# Fitting a nanobody to a thioredoxin-like fold

A cysteine perched just before a helix marks this site. It begins the Cys-Pro-Asn-Cys motif of our target, a thioredoxin-like fold domain-containing protein.

Target sequence: MKIEILGPGCPNCEKLEEETKKAIEDLELKDIEVTKVDDPAEIAGKGVMNTPALAIDGEVKFSGRGP

The binder is a nanobody (VHH) of 126 residues.

Starting sequence: QVQLVESGGGLVQAGGSLRLSCAASGNIYSIKEMGWYRQTPGSQRELVATIKDINNNGAGNTNYVDSVKGRFTISGDNAKNTVYLQMSSLKPEDTAVYYCNLWDYKDGGYYATLYWGQGTQVTVSS

This is the structural model for those sequences.
Amino acid sequence: MKIEILGPGCPNCEKLEEETKKAIEDLELKDIEVTKVDDPAEIAGKGVMNTPALAIDGEVKFSGRGP
Amino acid sequence: QVQLVESGGGLVQAGGSLRLSCAASGNIYSIKEMGWYRQTPGSQRELVATIKDINNNGAGNTNYVDSVKGRFTISGDNAKNTVYLQMSSLKPEDTAVYYCNLWDYKDGGYYATLYWGQGTQVTVSS
Repeated sequence: MKIEILGPGCPNCEKLEEETKKAIEDLELKDIEVTKVDDPAEIAGKGVMNTPALAIDGEVKFSGRGP
Repeated sequence: QVQLVESGGGLVQAGGSLRLSCAASGNIYSIKEMGWYRQTPGSQRELVATIKDINNNGAGNTNYVDSVKGRFTISGDNAKNTVYLQMSSLKPEDTAVYYCNLWDYKDGGYYATLYWGQGTQVTVSS
């Protein structure tokens, strides 16, 4: 399983990554890769505009707070 | 809503120069980064240049893809929410649609929204 944290490194982007890693630990999940994605071309390729956003195995699960 | 409009594209001979402009308008909170990307048919957009922390003189922290270093220069104008790309020594492989983007930081800088322009065609003939 691959979890991607999408964003340019804003404070809430960092908070989302920390919370994701904590949830993995608390649920004792194994074989989970957590990576950051800050490349605008890759982020746009996933259809994301508002960050932080989270994708699991390439599928966007949520996108920050948009207008 | 934020809108980005690119201009300055066109047809130019190899070895020539063009200057691209990108003007941002709308409800912008805090621009942290602007950039230029380019795309050819069938490919993803690729980095050309970025500029961060643009000061009142239009300078900032710049980054370039290796293939354009020494030939392209990115600069900004905070008063106009505008970024420029000066392209020199153009080659046929620079032919692409050039897109500008920006990161707008919101809610005290805790969230960020990525906006893109519509693109401008640059065609470099041999």

That cysteine is the target's C10. The binder's CDR3 loop lies across it and nearby target residues, including P8, P11, N12, P40 and M49 to P52. The binder's framework residues Y37 and W116 meet the target helix carrying P40.

Numbering runs sequentially along each chain, not by an antibody scheme. Every substitution is in the binder's CDR3, and each step is compared with the best design so far, the reference. All structures and binding changes are computed predictions, not measurements.

## CDR3 from R65 to M49 on the target

Problem: Is D to G at position 107 expected to be affinity-enhancing or affinity-reducing?

Solution: Expected to be neither. Binder D107 forms a salt bridge with target R65, while glycine makes no lasting contact. That charge pair appears dispensable, and the starting design remains the reference.

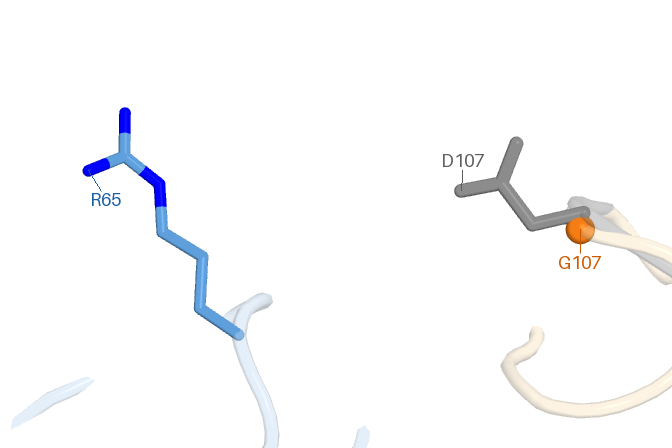
D to G at position 107 near target R65, with the old side chain gray, the new one orange and target residues blue. Here and below, any dashes link polar atoms that lie close in one sampled model; the text counts only contacts that most of the models share.

Problem: Does T to R at position 113, with Y to P at position 115, favour binding or disfavour it?

Solution: Strongly disfavours it, in the prediction. Both original residues lean on target M49, and T113 hydrogen-bonds to target N50. The variant cannot be placed reliably, so its contacts are unknown. Arginine's bulk or proline's backbone constraint could be responsible.

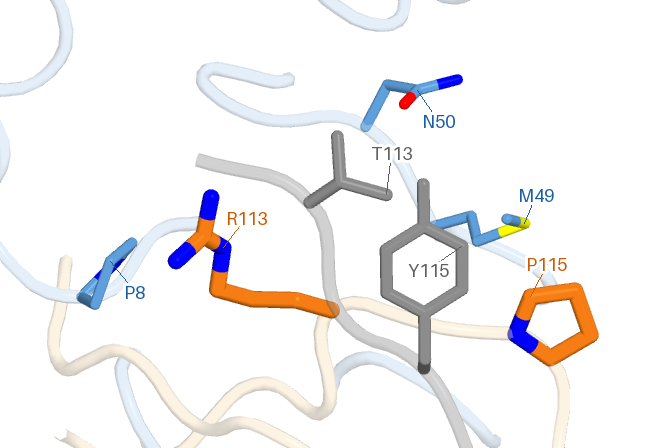
T to R at position 113 and Y to P at position 115, overlaid on the earlier pose beside target P8, M49 and N50.

## The surface around target P8, P11 and P40

Problem: Any predicted binding penalty from W to D at position 103?

Solution: Yes, a penalty. Binder W103 spreads across target P8, P40, I43 and T51, whereas aspartate only grazes the prolines. A short, charged side chain seems a poor match for this largely nonpolar patch.

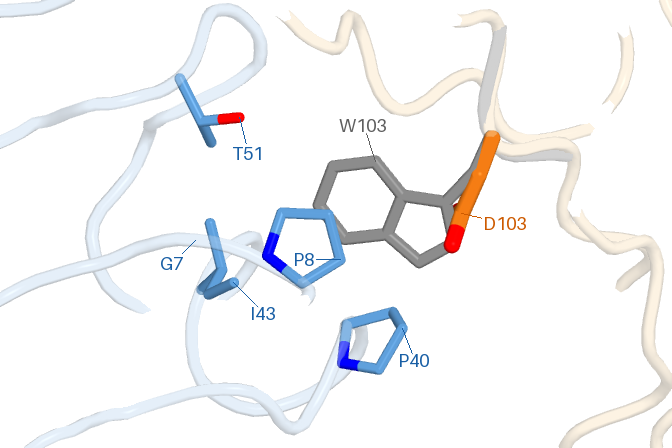
W to D at position 103, facing target P8, P40, I43 and T51.

Problem: Does W to L at position 103 confer improved recognition of the target?

Solution: No, predicted recognition worsens. Leucine reaches only target P8, which binder Y105 now lets go of, although binder Y111 picks up target G64. Being hydrophobic is apparently not enough here: breadth matters too. W103 stays.

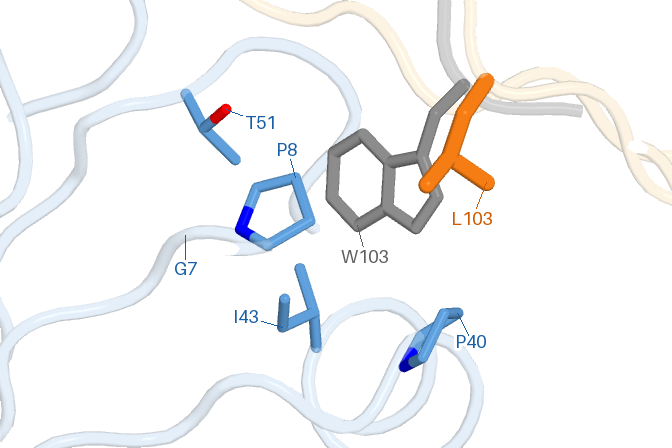
W to L at position 103, facing target P8, P40, I43 and T51.

Problem: Does Y to H at position 110 compromise recognition of the target?

Solution: No, predicted recognition is about the same. Histidine gives up tyrosine's packing against target N12 but keeps the P11 contact and the backbone hydrogen bond to N12. The smaller ring seems sufficient, though the reference keeps tyrosine.

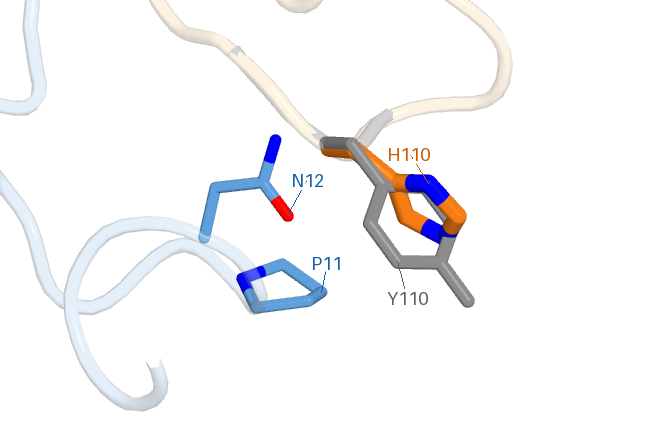
Y to H at position 110 beside target P11 and N12.

Problem: Should N to Y at position 101 be avoided?

Solution: No, it boosts predicted binding. Asparagine hardly reaches target P40, while tyrosine settles against it, plausibly because aromatic faces pair well with proline rings. Binder Y37 also gains a hydrogen bond to target D39, and binder Y111 meets target G64. This variant becomes the reference.

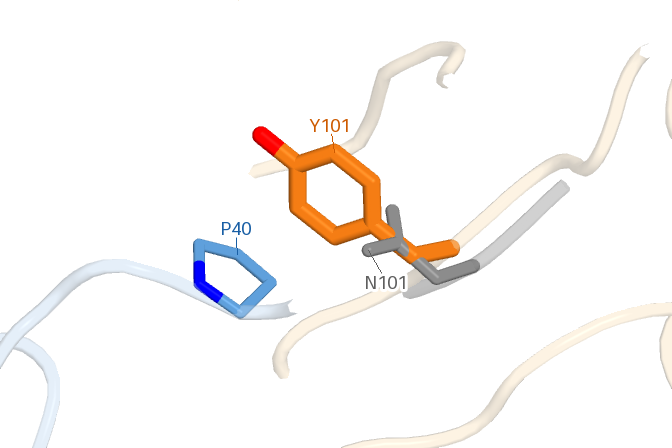
N to Y at position 101 beside target P40.

## The loop carrying target C10

Problem: Is Y to H at position 105, with G to K at position 109, expected to be affinity-enhancing or affinity-reducing?

Solution: Expected to be reducing. Binder Y105 covers target P8 and C10, but histidine merely brushes P8. Position 109 stays at the fringe of target C10 and P11, and binder Y111 loses target G64. Reduced coverage is a plausible cause, though lysine may contribute.

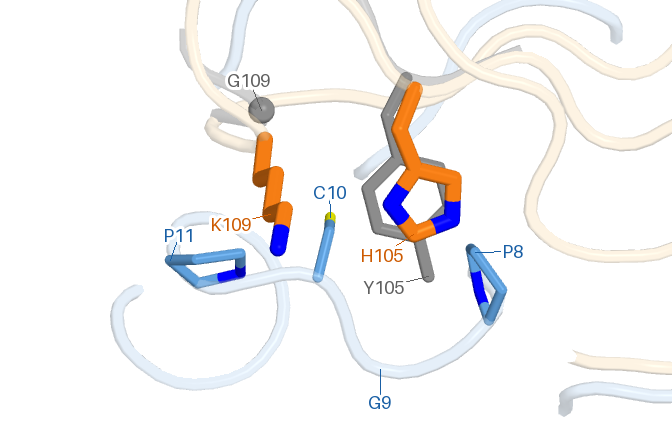
Y to H at position 105 and G to K at position 109, along target P8 to P11.

Problem: Does A to L at position 112 favour binding or disfavour it?

Solution: Disfavours it heavily, as modelled. Leucine keeps alanine's contact with target P8 and its backbone hydrogen bonds to target T51, and adds target C10. However, binder Y105 loses both P8 and C10, while binder K32 moves against P8. The larger side chain seems to crowd out a useful neighbour.

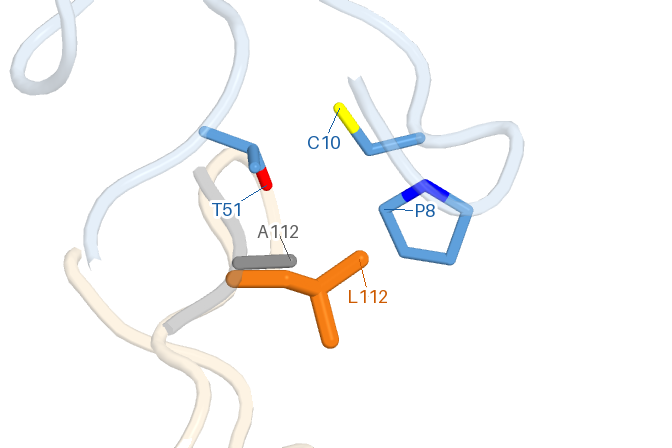
A to L at position 112 among target P8, C10 and T51.

Problem: Any predicted binding penalty from W to F at position 103, with G to P at position 109?

Solution: Yes, there is one. In this reference, binder W103 contacts target P8, I43 and T51; phenylalanine keeps P8 and trades the others for P40. Proline remains peripheral, and binder Y111 loses target G64. The smaller ring may be the cause, but a stiffer loop could also matter.

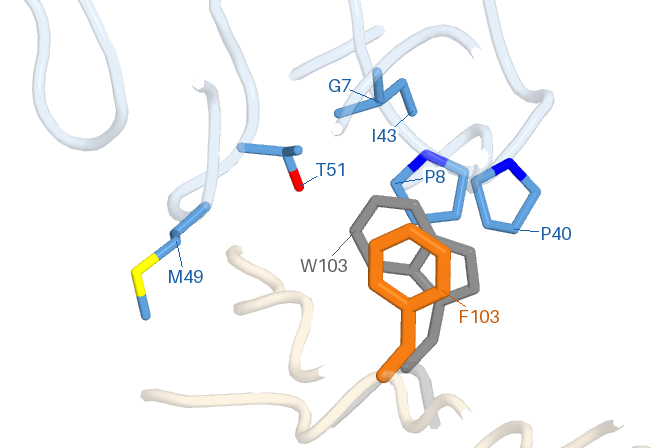
W to F at position 103, with target P8, P40, I43 and T51.

Problem: Does Y to I at position 105, with T to W at position 113, confer improved recognition of the target?

Solution: No, recognition is predicted to worsen. Isoleucine has no stable contact where tyrosine covers target P8 and C10, and binder K32 moves against P8. Tryptophan drops threonine's M49 contact and N50 hydrogen bond, instead lying along target N50 and R65 to P67 and hydrogen-bonding to the R65 backbone. The pair loses despite these new contacts, and neither substitution can be blamed alone.

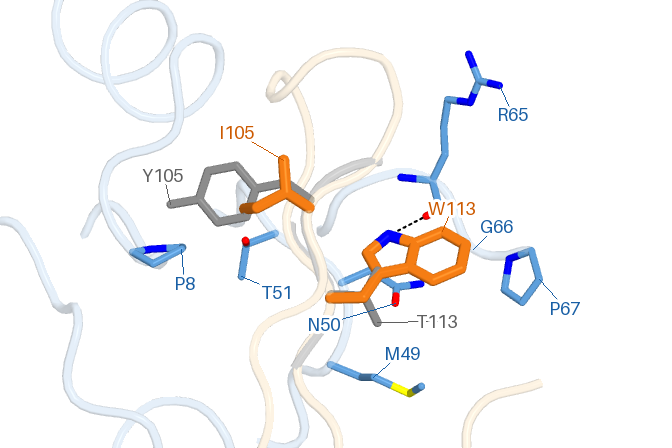
Y to I at position 105 and T to W at position 113, with target P8, M49, N50 and R65 to P67.

## Around target M49 and N12

Problem: Does L to Q at position 114 compromise recognition of the target?

Solution: No, computed recognition hardly moves. Leucine rests against target P40 and I43. Glutamine hydrogen-bonds to the P40 backbone and contacts target A44 and M49, preserving the backbone bond to M49. Binder D107 regains its salt bridge to target R65, while binder Y111 loses target G64. The exchanges seem to cancel, and leucine stays.

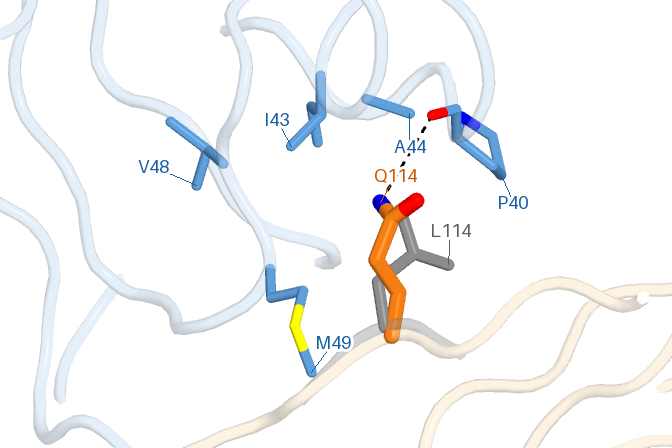
L to Q at position 114 among target P40, I43, A44 and M49.

Problem: Should Y to W at position 115 be avoided?

Solution: No, binding is predicted to improve. Both rings lie against target M49, so the contacts alone do not explain the gain. The broader indole may cover methionine's flexible, sulfur-containing side chain better. W115 joins Y101 in the reference.

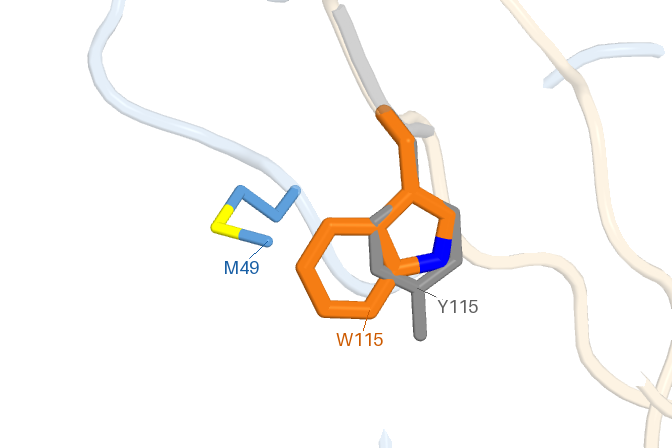
Y to W at position 115 beside target M49.

Problem: Is Y to F at position 110 expected to be affinity-enhancing or affinity-reducing?

Solution: Expected to be neither. Phenylalanine preserves the packing against target P11 and N12 and the backbone bond to N12. The hydroxyl appears unimportant, and the reference is unchanged.

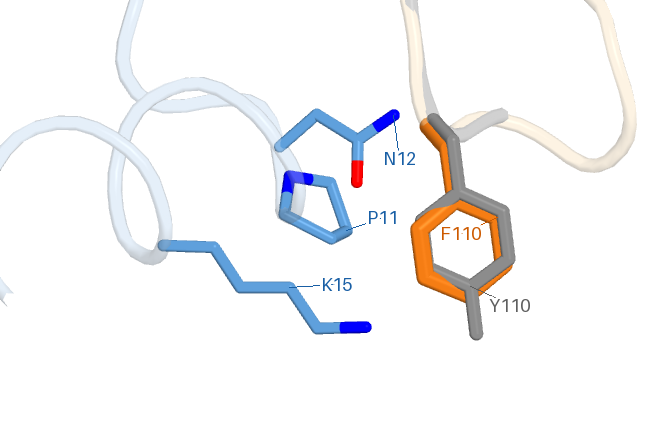
Y to F at position 110 near target P11, N12 and K15.

Problem: Does K to P at position 106, with Y to N at position 111, favour binding or disfavour it?

Solution: Favours it, in the prediction. Proline loses lysine's faint contact with target N50. Asparagine keeps tyrosine's hydrogen bond to target N12 but sheds its packing against N12, P52 and R65; binder Y110 also stops packing against N12. These losses do not explain the gain. Proline might steady the loop, but neither substitution is tested alone. Both enter the reference.

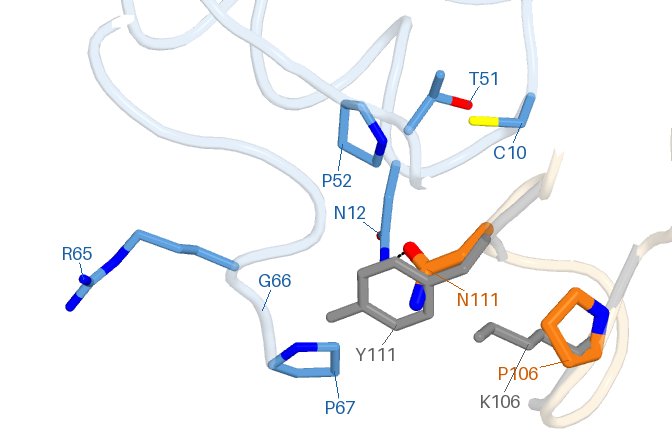
K to P at position 106 and Y to N at position 111, with target N12, P52 and R65.

## Across target I43, T51 and P11

Problem: Any predicted binding penalty from W to T at position 103, with L to V at position 114?

Solution: Yes, a large one. Threonine only skims target P8, abandoning I43 and T51. Valine keeps the backbone bond to target M49 but loses leucine's packing against P40, I43 and M49. Binder Y105 also loses target C10, and binder T113 loses M49. Shortening both side chains probably leaves the nonpolar patch underfilled.

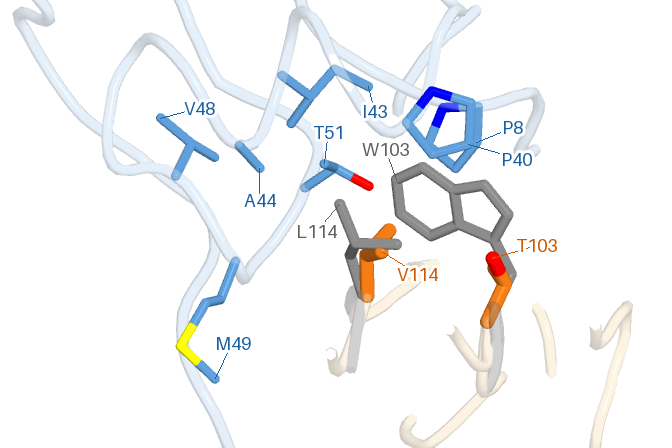
W to T at position 103 and L to V at position 114, with target P8, P40, I43, M49 and T51.

Problem: Does W to F at position 103, with W to Y at position 115, confer improved recognition of the target?

Solution: No, modelled recognition is far worse. Phenylalanine again swaps target I43 and T51 for P40, while tyrosine still meets target M49. Undoing the earlier gain at 115 and shrinking the ring at 103 probably both contribute.

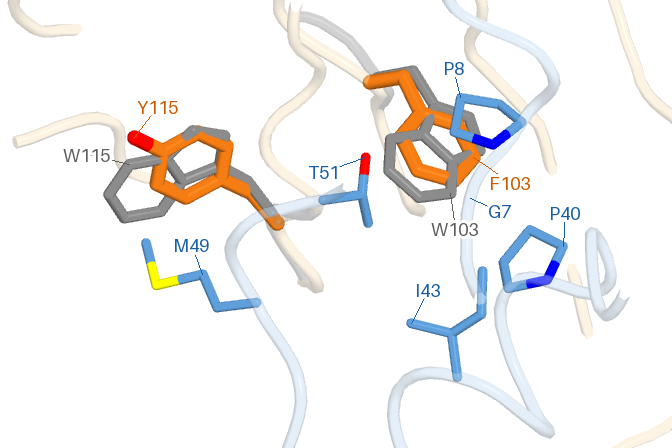
W to F at position 103 and W to Y at position 115, with target P8, P40, I43, M49 and T51.

Problem: Does Y to S at position 110 compromise recognition of the target?

Solution: Yes, predicted recognition is compromised. Serine retains the backbone bond to target N12 but loses target P11. Histidine and phenylalanine both keep that contact and are neutral, which suggests that covering P11 matters.

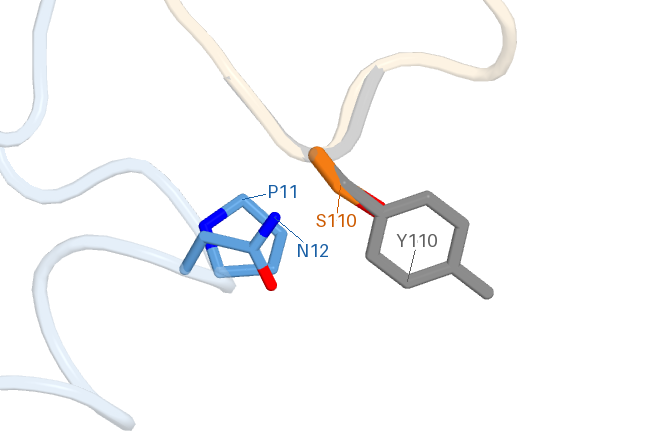
Y to S at position 110 beside target P11 and N12.

Problem: Should W to V at position 103, with Y to L at position 110, be avoided?

Solution: Yes, predicted binding drops sharply. Valine holds target P8 but loses I43 and T51, while leucine preserves the P11 contact and N12 backbone bond. Binder N111, A112 and L114 pick up target P52, C10 and P8 respectively, and L114 loses M49. Earlier steps make position 103 the likelier cause, though this pair cannot prove it.

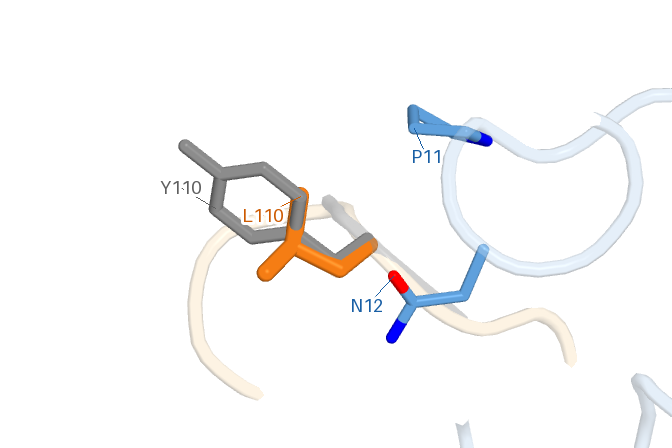
Y to L at position 110 beside target P11 and N12.

## What this target wants

The best design carries N to Y at position 101, K to P at position 106, Y to N at position 111 and Y to W at position 115. It is predicted to bind far better than the start, with a confidently modelled interface.

Final sequence: QVQLVESGGGLVQAGGSLRLSCAASGNIYSIKEMGWYRQTPGSQRELVATIKDINNNGAGNTNYVDSVKGRFTISGDNAKNTVYLQMSSLKPEDTAVYYCYLWDYPDGGYNATLWWGQGTQVTVSS

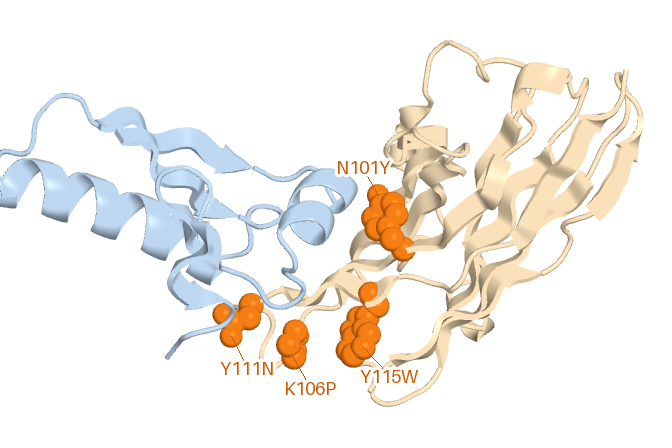
The final complex, with the target pale blue, the binder pale orange and side chains that differ from the start as orange spheres.

The predictions favour broad aromatic side chains over the target's nonpolar surfaces: binder W103 across P8, I43 and T51, Y101 against P40, and W115 against M49. Binder Y105 over P8 and C10 also looks valuable, although it changes only in pairs. Position 110 appears to need a side chain covering target P11, and tyrosine, phenylalanine and histidine all serve.

Backbone hydrogen bonds from binder positions 110, 112 and 114 hold the loop along target N12, T51 and M49. Binder T113 hydrogen-bonds to target N50, and the unaltered framework residues Y37 and W116 flank target P40. Position 114 accepts leucine or glutamine, the salt bridge from 107 looks optional, and P106 and N111 are supported only together.

The predictions argue against shrinking W103, adding bulk at A112, placing serine at 110, or combining arginine at 113 with proline at 115.